Designing a nanobody against a DUF4292 domain-containing protein

The target is a DUF4292 domain-containing protein from a Myxococcales bacterium, and the sequence used here may represent just one domain of it. The binder is a nanobody. All structures and outcomes are computed, with changes in binding predicted from a model of the interface and never measured.

Target sequence: MRRLFAIGLVALSACLESPQSEVAYSAFATSDLASSFEANGIRVRLSRAEFAFGPAYFCAASSGSSALCKSALGEIVQVSRIDLLAPGPQALGTVKGFTGQVRSVSYDLGLHWFDTSFAVEPSSTAPEAHSMVFEGTLARVGEPEEGFRLVVDVVPQYHGQRAVPTAPAEAEIADERTKLTVALTPEAWLRQIDFDAVLRTAKRPIVLDTKSPAHDAVLVGLKVARPPEFRFSRL

Starting nanobody: QVQLVESGGGLVQPGGRLRLSCAASGFTSYISGYQWYRQSPGTERELVAAILTADDLTDYGDSVKGRFTISRDNAKTTVYLEMNSLKPEDTATYYCSAKFLMINYWGRGTQVTVSS

A model of the two together, with the target as the first chain:
């Protein structure tokens, strides 16, 4: 009775990986955000919407696994400040690494706590040392506009871990004809805010800091309801 | 493959100074950070100083803050550790490290001995 062709197959598979080649390919962000929208009878007008992205690490480990990525197939080391109100794609820099199968991404939003850092630190490109800054006005129908400012921090929970330790990103990276698009839907994040409650309860001037319910609402939007999507395409 | 070669270690009296150098070759334009670690016999390797290549942000361990400075020479891909006000407690093997794709690459180390 034959027993162990299964053992031989496993060993053979472990030894027959495809050759890796160095690659470098461009990354961009897109933003789906109108400068004016209504939420719960409140008109929101935005004059500033800034977002920090990076660094990011693209990994062969599946997202949602308890085993975090120990080595990356590609990285963006640059932290980029993105104007969420600007039309069209905005550069995130270059993904540098090797060919292979990407299955997940881990990334920061401008606040990092590397294993080589003794504390959480903002990147120099993070808007005012935050992950996001929004400014604009709020108005009930038929009432004067009131200014508001909102800051949002996406903070690494653990030393040496990214602020978003794992998220889906699926692609076979074969060559430099690859393009990465990070699709952002910040209007969906802002719509998590109860703007009626903000107008009823906030002191003037309206400044929504990292302790506010509005901050936590945006985090729910970004981390759970409508996370950034990592889309790979070929040129 | 990244290769790292440390130099500049030696014997020095307490209160003295040394400058360690780390010459990097290989995928040096891809390196995201450089670090200095140290290790005494029977202890775990300890982070001393770090520098990120994207924005030259530096950080230091509490025991060396204010005495040691990490820097780099972009033209030569060399990383330095300036060590001032040296103490007997600074006696260790000092290792240069470079990070690429979440992996640390290590030099062989250079010995620093602070003794009267």
């Amino acid at each position: 009775m034959r027993r162990l062709f299964a053992i031989g197959l496993v060993a053979l598979s472990a030894c027959l990986e495809s050759p890796q080649s160095e690659v470098a390919y461009s990354a961009f962000a897109t933003s789906d955000l109108a400068s004016s929208f209504e939420a719960n009878g409140i008109r929101v007008r935005l004059s500033r919407a800034e977002f920090a992205f990076g660094p990011a690490y693209f990994c062969a480990a599946s997202s949602g696994s308890s085993a975090l990525c120990k080595s990356a197939l590609g990285e963006i080391v640059q932290v980029s400040r993105i104007d969420l109100l600007a039309p069209g794609p905005q550069a995130l820099g270059t993904v540098k690494g090797f060919t292979g199968q990407v299955r997940s991404v881990s990334y920061d939003l401008g606040l990092h706590w590397f294993d080589t850092s003794f504390a959480v630190e903002p990147s120099s490109t993070a808007p005012e040392a935050h992950s996001m800054v929004f400014e604009g006005t709020l108005a009930r129908v038929g009432e004067p506009e009131e200014g508001f400012r909102l800051v949002v921090d996406v903070v690494p929970q653990y030393h040496g871990q990214r602020a978003v330790p794992t998220a889906p990103a699926e692609a076979e990276i074969a060559d430099e004809r690859t393009k990465l698009t990070v699709a952002l839907t910040p209007e969906a994040w802002l719509r998590q805010i109860d703007f009626d409650a903000v107008l009823r309860t906030a002191k003037r001037p309206i400044v929504l800091d990292t302790k506010s319910p509005a901050h936590d609402a945006v985090l729910v939007g970004l981390k759970v309801a409508r996370p950034p999507e990592f889309r790979f395409s070929r040129l | 493959q990244v290769q790292l070669v440390e130099s500049g270690g030696g014997l020095v009296q307490p209160g003295g100074r040394l400058r360690l150098s780390c010459a990097a070759s290989g995928f040096t334009s891809y390196i995201s950070g450089y670090q200095w670690y140290r290790q005494s016999p029977g202890t775990e390797r300890e982070l001393v100083a770090a520098i990120l290549t994207a924005d030259d942000l530096t950080d230091y361990g509490d025991s060396v803050k204010g005495r040691f400075t990490i820097s780099r020479d972009n033209a030569k891909t060399t990383v330095y550790l300036e060590m001032n006000s040296l103490k007997p407690e600074d006696t260790a093997t000092y290792y240069c490290s470079a990070k690429f794709l979440m992996i640390n690459y290590w030099g062989r180390g250079t010995q620093v001995t602070v003794s009267s």

Residues are numbered sequentially along each chain, without an antibody numbering scheme. One part of the site combines target strand residues Y57, L73 to E75 and K96 with loop residues, including E22, C69 to A72, V77, G97 and F98. The other is a loop running from target H112 to S124.

In the starting model, the nanobody's CDR3 lays F100, L101, M102 and I103 across the first part, with CDR1 alongside. CDR2, Q35 and the framework residue L47 face the long loop, where the nanobody's K99 forms a salt bridge with target D115. Every mutation is in the nanobody, and each mutant is built from and compared with the best design so far.

1. L101F is predicted to impair binding. L101, in CDR3, sits against target A72, G74, E75, G97 and F98, while its backbone hydrogen-bonds to A72 and E75. With phenylalanine, the model cannot place the nanobody reliably. Glycines leave a shallow surface that a side chain can approach closely, and a rigid ring may not fit there without disturbing the backbone bonds. Leucine stays.

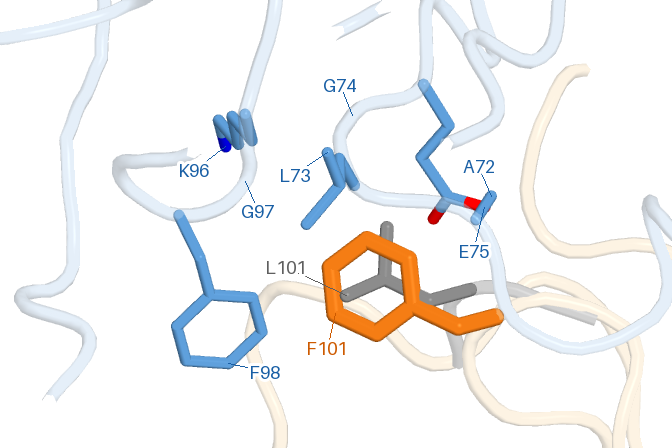
The L101F site with target A72, G74, E75, G97 and F98, showing the old side chain in gray, the new one in orange and target residues in blue. Dashes in these pictures mark polar contacts in a single prediction; the text counts only contacts that most of the models share.

2. M102G gives a predicted loss. The methionine, also in CDR3, reaches across target Y57, C69, S71 and A72, and the mutant has no well-defined binding mode. Glycine removes a flexible, nonpolar side chain suited to an aromatic and sulfur-containing patch, and it also loosens the backbone next to L101. Either effect could explain the result, and methionine is retained.

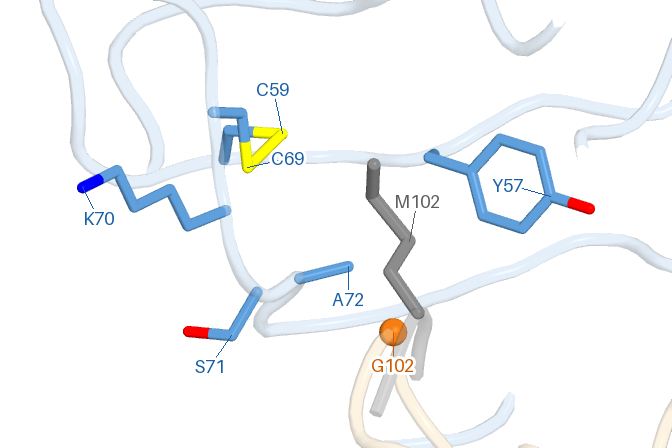
M102G, overlaid on the earlier design's pose, with target Y57, C69, S71 and A72.

3. L57H is predicted to improve binding. In CDR2, the leucine rests against target E121, which puts a greasy side chain beside a carboxylate. Histidine only grazes E121 in this model, but it is a more natural neighbor for an acid. Nearby, the nanobody's D59 trades a hydrogen bond to the backbone of target F118 for one to S117. Better polar matching is a plausible reason for the gain, although the contacts alone do not establish it. H57 is carried forward.

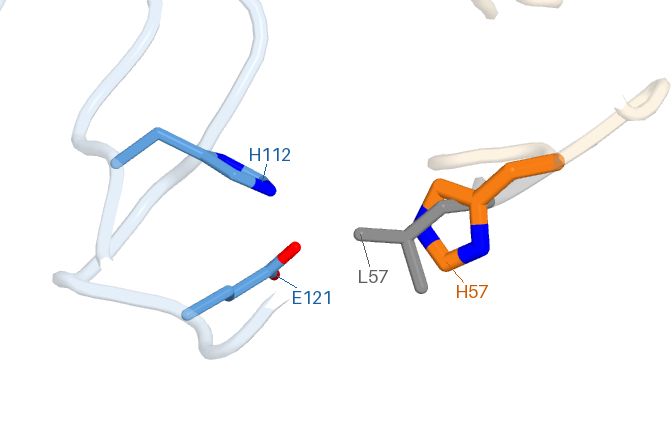
L57H beside target H112 and E121.

4. S29Y with F100R leaves predicted binding about the same. In CDR1, position 29 gives up a backbone hydrogen bond to target K96, and the tyrosine leans on target E22. In CDR3, arginine keeps the phenylalanine's contact with target F98, loses G97 and adds a salt bridge to E22. The surroundings shift too: the nanobody's F27 leaves E22 and L101 leaves target L73, while Y30 hydrogen-bonds to target E75 and A54 meets target V77. Gains and losses may cancel, and neither mutation is kept.

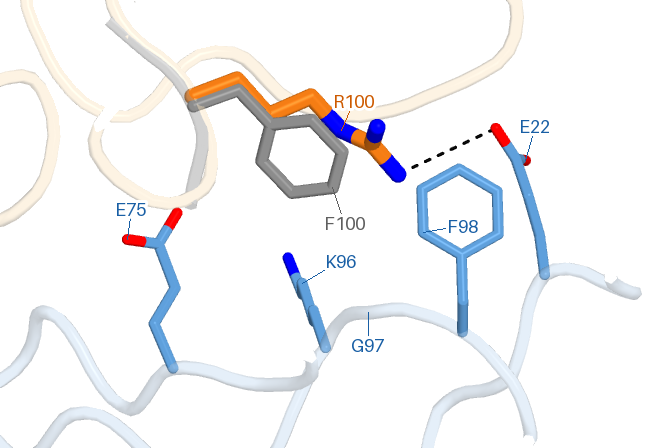
The F100R site with target E22, E75, K96, G97 and F98.

5. A50M, F100R and N104L together bring a large predicted gain. In CDR2, A50 contacts target T116, whereas the longer methionine brushes T116, S117 and F118. R100 replaces the phenylalanine's contacts on target G97 and F98 with light ones to E22, E75 and F98, placing a positive charge near two acids. At the end of CDR3, N104 has no steady partner, but leucine settles against target T116.

Elsewhere, the nanobody's L47 reaches target S117 and D55 hydrogen-bonds to target S124, while the S29 bond to target K96, the D59 bond to S117 and the L101 contact with L73 disappear. Broader nonpolar coverage of the long loop and better charge matching could both contribute, but this mutant cannot separate them. All three mutations join the best design so far.

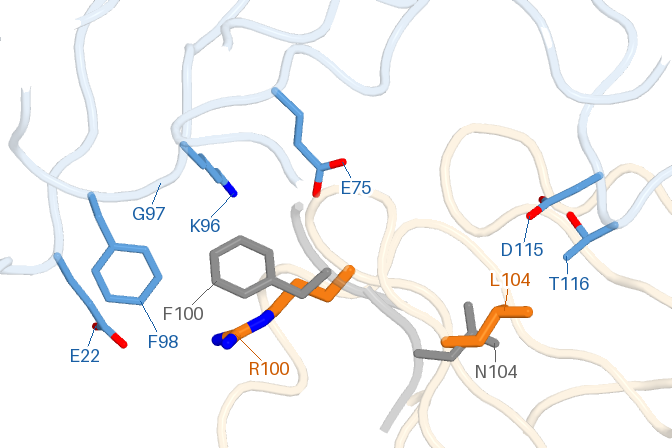
F100R and N104L with target E22, E75, F98, D115 and T116.

6. Combining M50A, D55Y and H57L causes a large predicted loss. All three lie in CDR2, and two restore starting residues. Alanine only skims target T116, giving up S117 and F118. Leucine loses the hydrogen bond that H57 now makes to target E121. Y55 abandons target S124 for contact with Q78 and a hydrogen bond to the backbone of V79, and the nanobody's L104 also comes off T116. The new tyrosine contacts apparently cannot make up for a looser hold on the long loop, and the mutant is set aside.

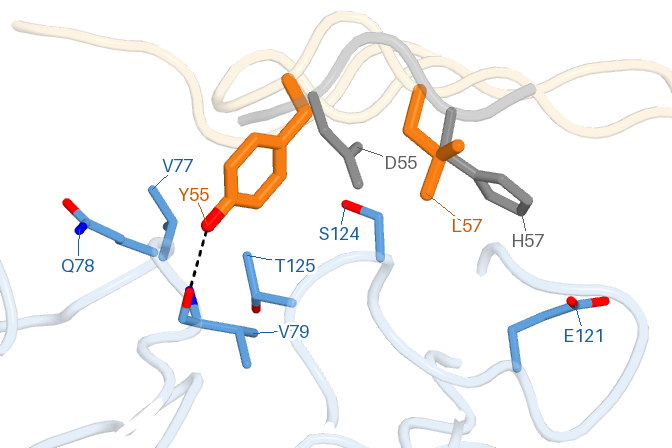
D55Y and H57L with target Q78, V79, E121 and S124.

7. S29Y on its own is predicted to impair binding. The serine makes only glancing contact with target K96, while tyrosine lies against target E22 and F98, so the added contact does not explain the loss. One possibility is crowding, since the nanobody's Y30 and R100 already approach E22. The best design so far keeps its serine.

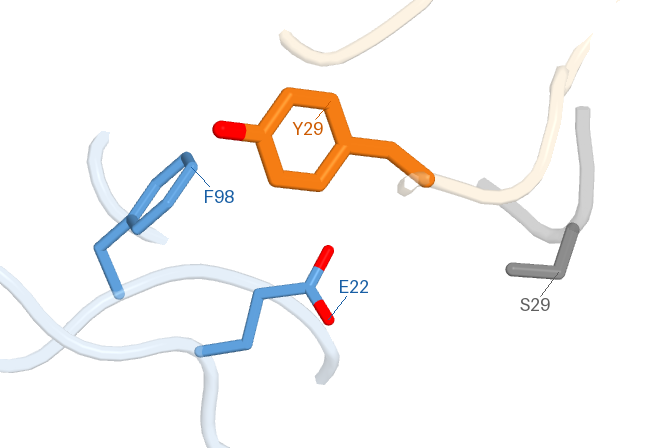
S29Y with target E22 and F98, the earlier nanobody overlaid on the new pose.

8. S29Y paired with T53V is a predicted loss. Y29 again exchanges the serine's slight contact with target K96 for a place against E22. Position 53, in CDR2, has no stable target contact as either threonine or valine. The result resembles that of S29Y alone, so removing the threonine hydroxyl offers no evident rescue. Neither change is adopted.

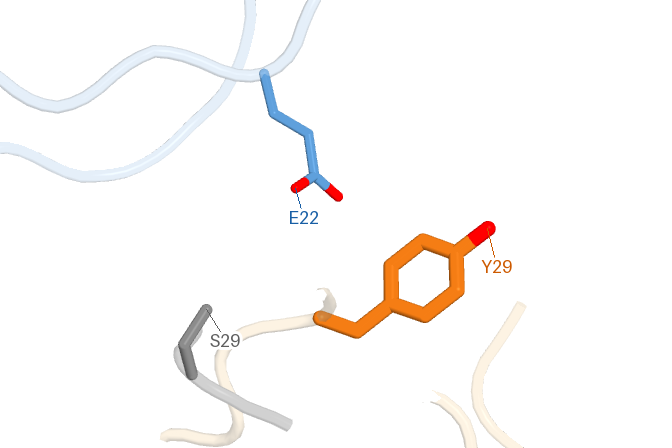
S29Y beside target E22, with the earlier nanobody superimposed on the new pose.

9. Y30V with L101F is predicted to impair binding severely. Y30, in CDR1, spans target E22 and K96, and L101 holds its usual place over the target's glycines. The mutant cannot be docked with confidence. L101F is already unfavorable alone in the starting design, so it is a likely contributor; whether the short, branched valine adds to the damage is unresolved. Both mutations are dropped.

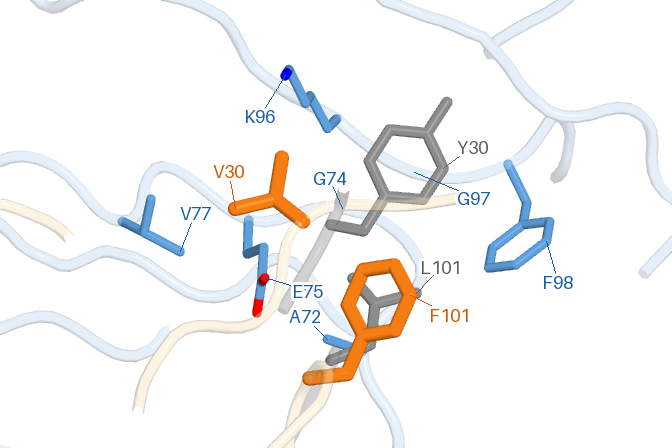
Y30V and L101F with target A72, G74, E75, K96, G97 and F98.

10. S29Y with Y30Q produces a predicted gain. Y29 now hydrogen-bonds to target E22, where the serine had only grazed K96. Q30 keeps the old tyrosine's contact with target K96 but no longer touches E22. Since S29Y alone is unfavorable in the same background, Y30Q is what turns the result around. A slimmer, flexible residue at 30 may leave Y29 room to aim its hydroxyl at the carboxylate, though Q30 is not tested by itself. Both are carried forward.

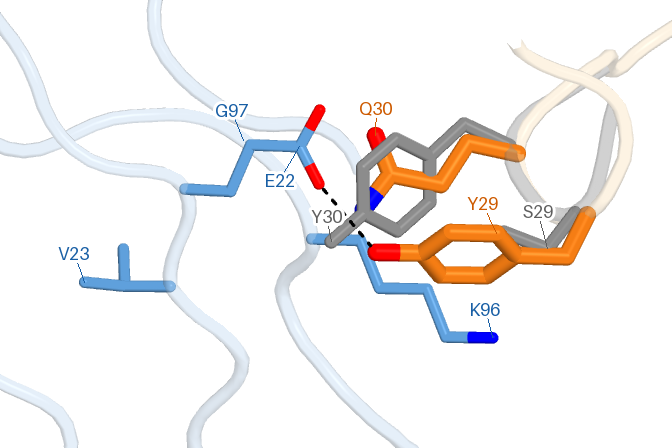
S29Y and Y30Q with target E22, V23, K96 and G97.

11. D59Y, R100K and L101Q lead to a large predicted loss. Beforehand, D59 in CDR2 lies against target F118, close to the like charge of E121, and R100 forms a salt bridge with target E22 while resting on F98. No reliable complex emerges for the mutant. Lysine keeps the charge but lacks arginine's flat guanidinium group, and glutamine puts a polar amide into the close-fitting L101 site. Any benefit from removing the D59 charge is hidden, and none of the three is kept.

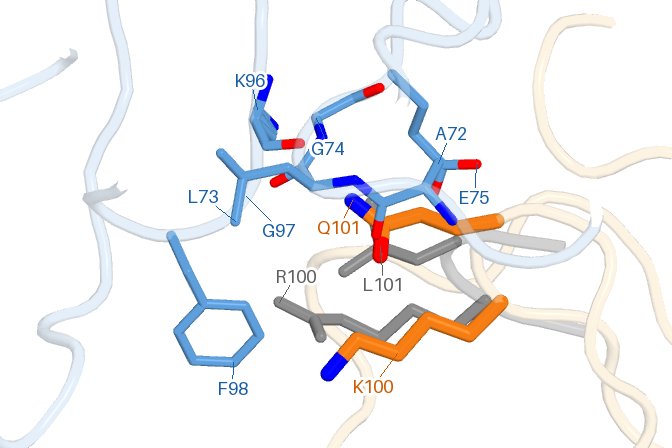
R100K and L101Q, laid onto the earlier design's pose, with target A72, G74, E75, G97 and F98.

12. For L101V with L104I, the predicted loss is large. The two leucines contact the target's A72 to E75 segment and T116, respectively, and without them the nanobody's position becomes uncertain. Both replacements remain hydrophobic, but they branch right next to the backbone, and valine is also shorter. This suggests that shape matters at one or both positions. The leucines remain.

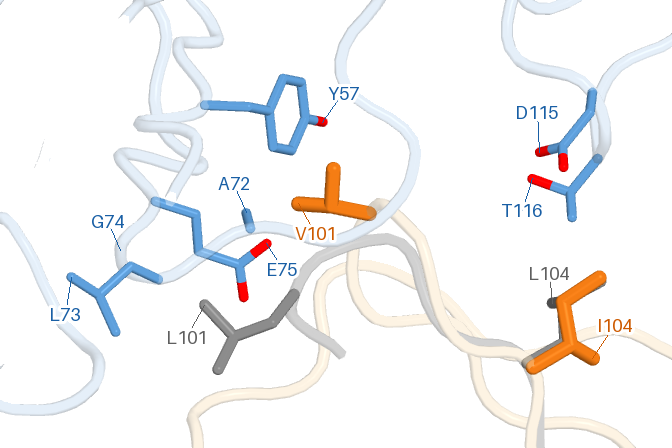
L101V and L104I on the earlier design's pose, with target A72, G74, E75, D115 and T116.

13. Y29A, S32I and L104Y are predicted to weaken binding sharply. Alanine cannot make the Y29 hydrogen bond to target E22, isoleucine adds bulk where S32 in CDR1 meets target V77, and tyrosine puts a large ring where L104 meets target T116. The model finds no convincing arrangement, so the lost bond cannot be distinguished from possible crowding. The best design so far is unchanged.

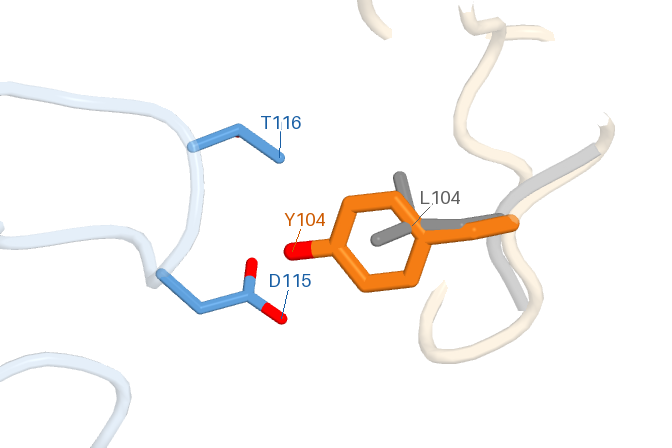
L104Y, superimposed on the earlier design's pose, beside target D115 and T116.

14. Q35T with R100L gives a large predicted loss. Q35 normally reaches target T116, and R100 links target E22 and F98. Threonine may be too short to do the first job, while leucine could still contact F98 but cannot form a salt bridge. The mutant lacks a dependable binding geometry, leaving the share of each mutation unclear, and it is discarded.

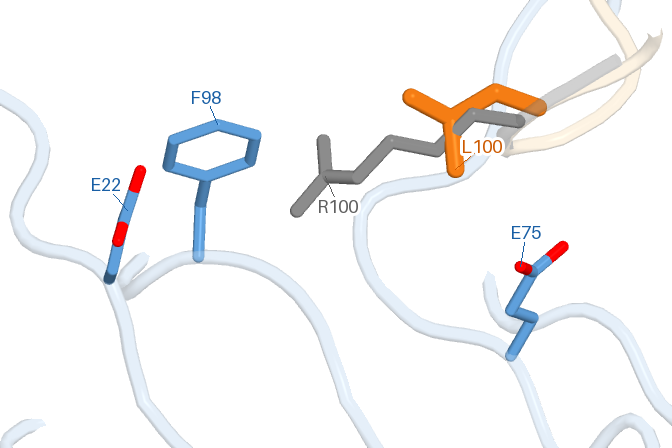
The R100L site with target E22, E75 and F98.

15. The single reversion R100F is predicted to impair binding. The salt bridge to target E22 and the contact with F98 both vanish, and the phenylalanine only brushes target E75. This isolates the value of arginine in the current background, probably because it offers both a charge for the acid and a long side chain to lay against the ring. R100 stays.

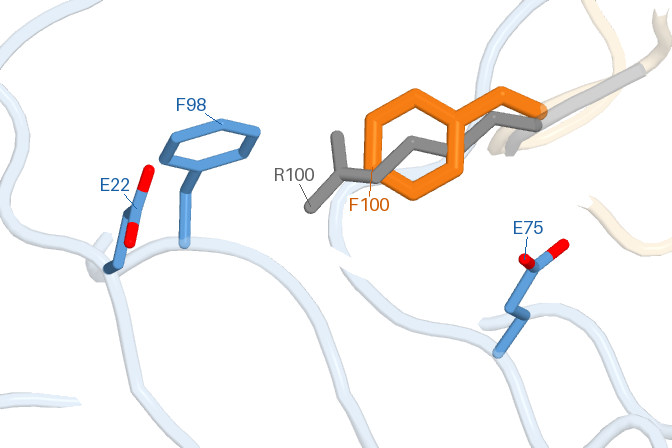
R100F with target E22, E75 and F98.

16. D59E with R100Y results in a large predicted loss. Glutamate lengthens the side chain that rests on target F118 while keeping a negative charge near E121, and tyrosine removes the positive charge that pairs with target E22. The complex can no longer be modelled confidently. Losing arginine probably contributes, given R100F, but the effect of D59E cannot be separated. Neither mutation is retained.

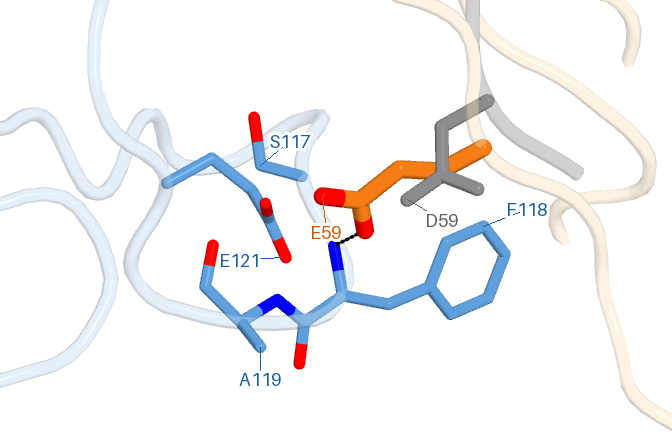
The D59E site with target S117, F118, A119 and E121.

The best design overall is mutant 10, which carries S29Y, Y30Q, A50M, L57H, F100R and N104L. Its interface is modelled with confidence, and its predicted binding is far better than that of the starting nanobody.

Final nanobody: QVQLVESGGGLVQPGGRLRLSCAASGFTYQISGYQWYRQSPGTERELVAMILTADDHTDYGDSVKGRFTISRDNAKTTVYLEMNSLKPEDTATYYCSAKRLMILYWGRGTQVTVSS

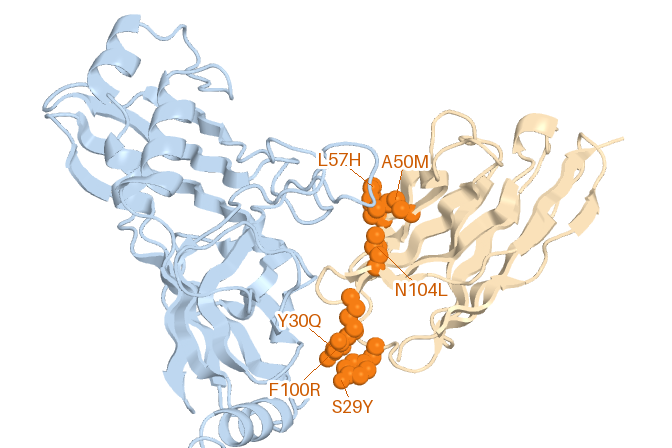
The final complex, with the target in pale blue, the nanobody in pale orange and side chains that differ from the start as orange spheres.

The predictions favor a binder with a closely fitted, nonpolar CDR3 at its center. L101 lies over target G74, G97 and F98 with its backbone bonded to A72 and E75, and M102 covers target Y57 and C69 to A72. Every mutant that alters either residue fares worse, so aromatic, polar or shorter replacements at 101 and glycine at 102 are best avoided.

Around that center, the models favor polar partners for the target's acids: R100 and Y29 for E22, H57 for E121, and the untested K99 for D115. Arginine is preferred over phenylalanine at 100, and tyrosine at 29 is favored only together with glutamine at 30, so adjacent tyrosines there are a poor choice.

Along the target's long loop, the favored design places flexible nonpolar side chains, M50 and L104, against F118 and T116, keeps Q35 and L47 in contact, and bonds D55 to S124. That evidence comes from combined mutations or from contacts alone, so it supports the arrangement as a whole more firmly than any one residue in it.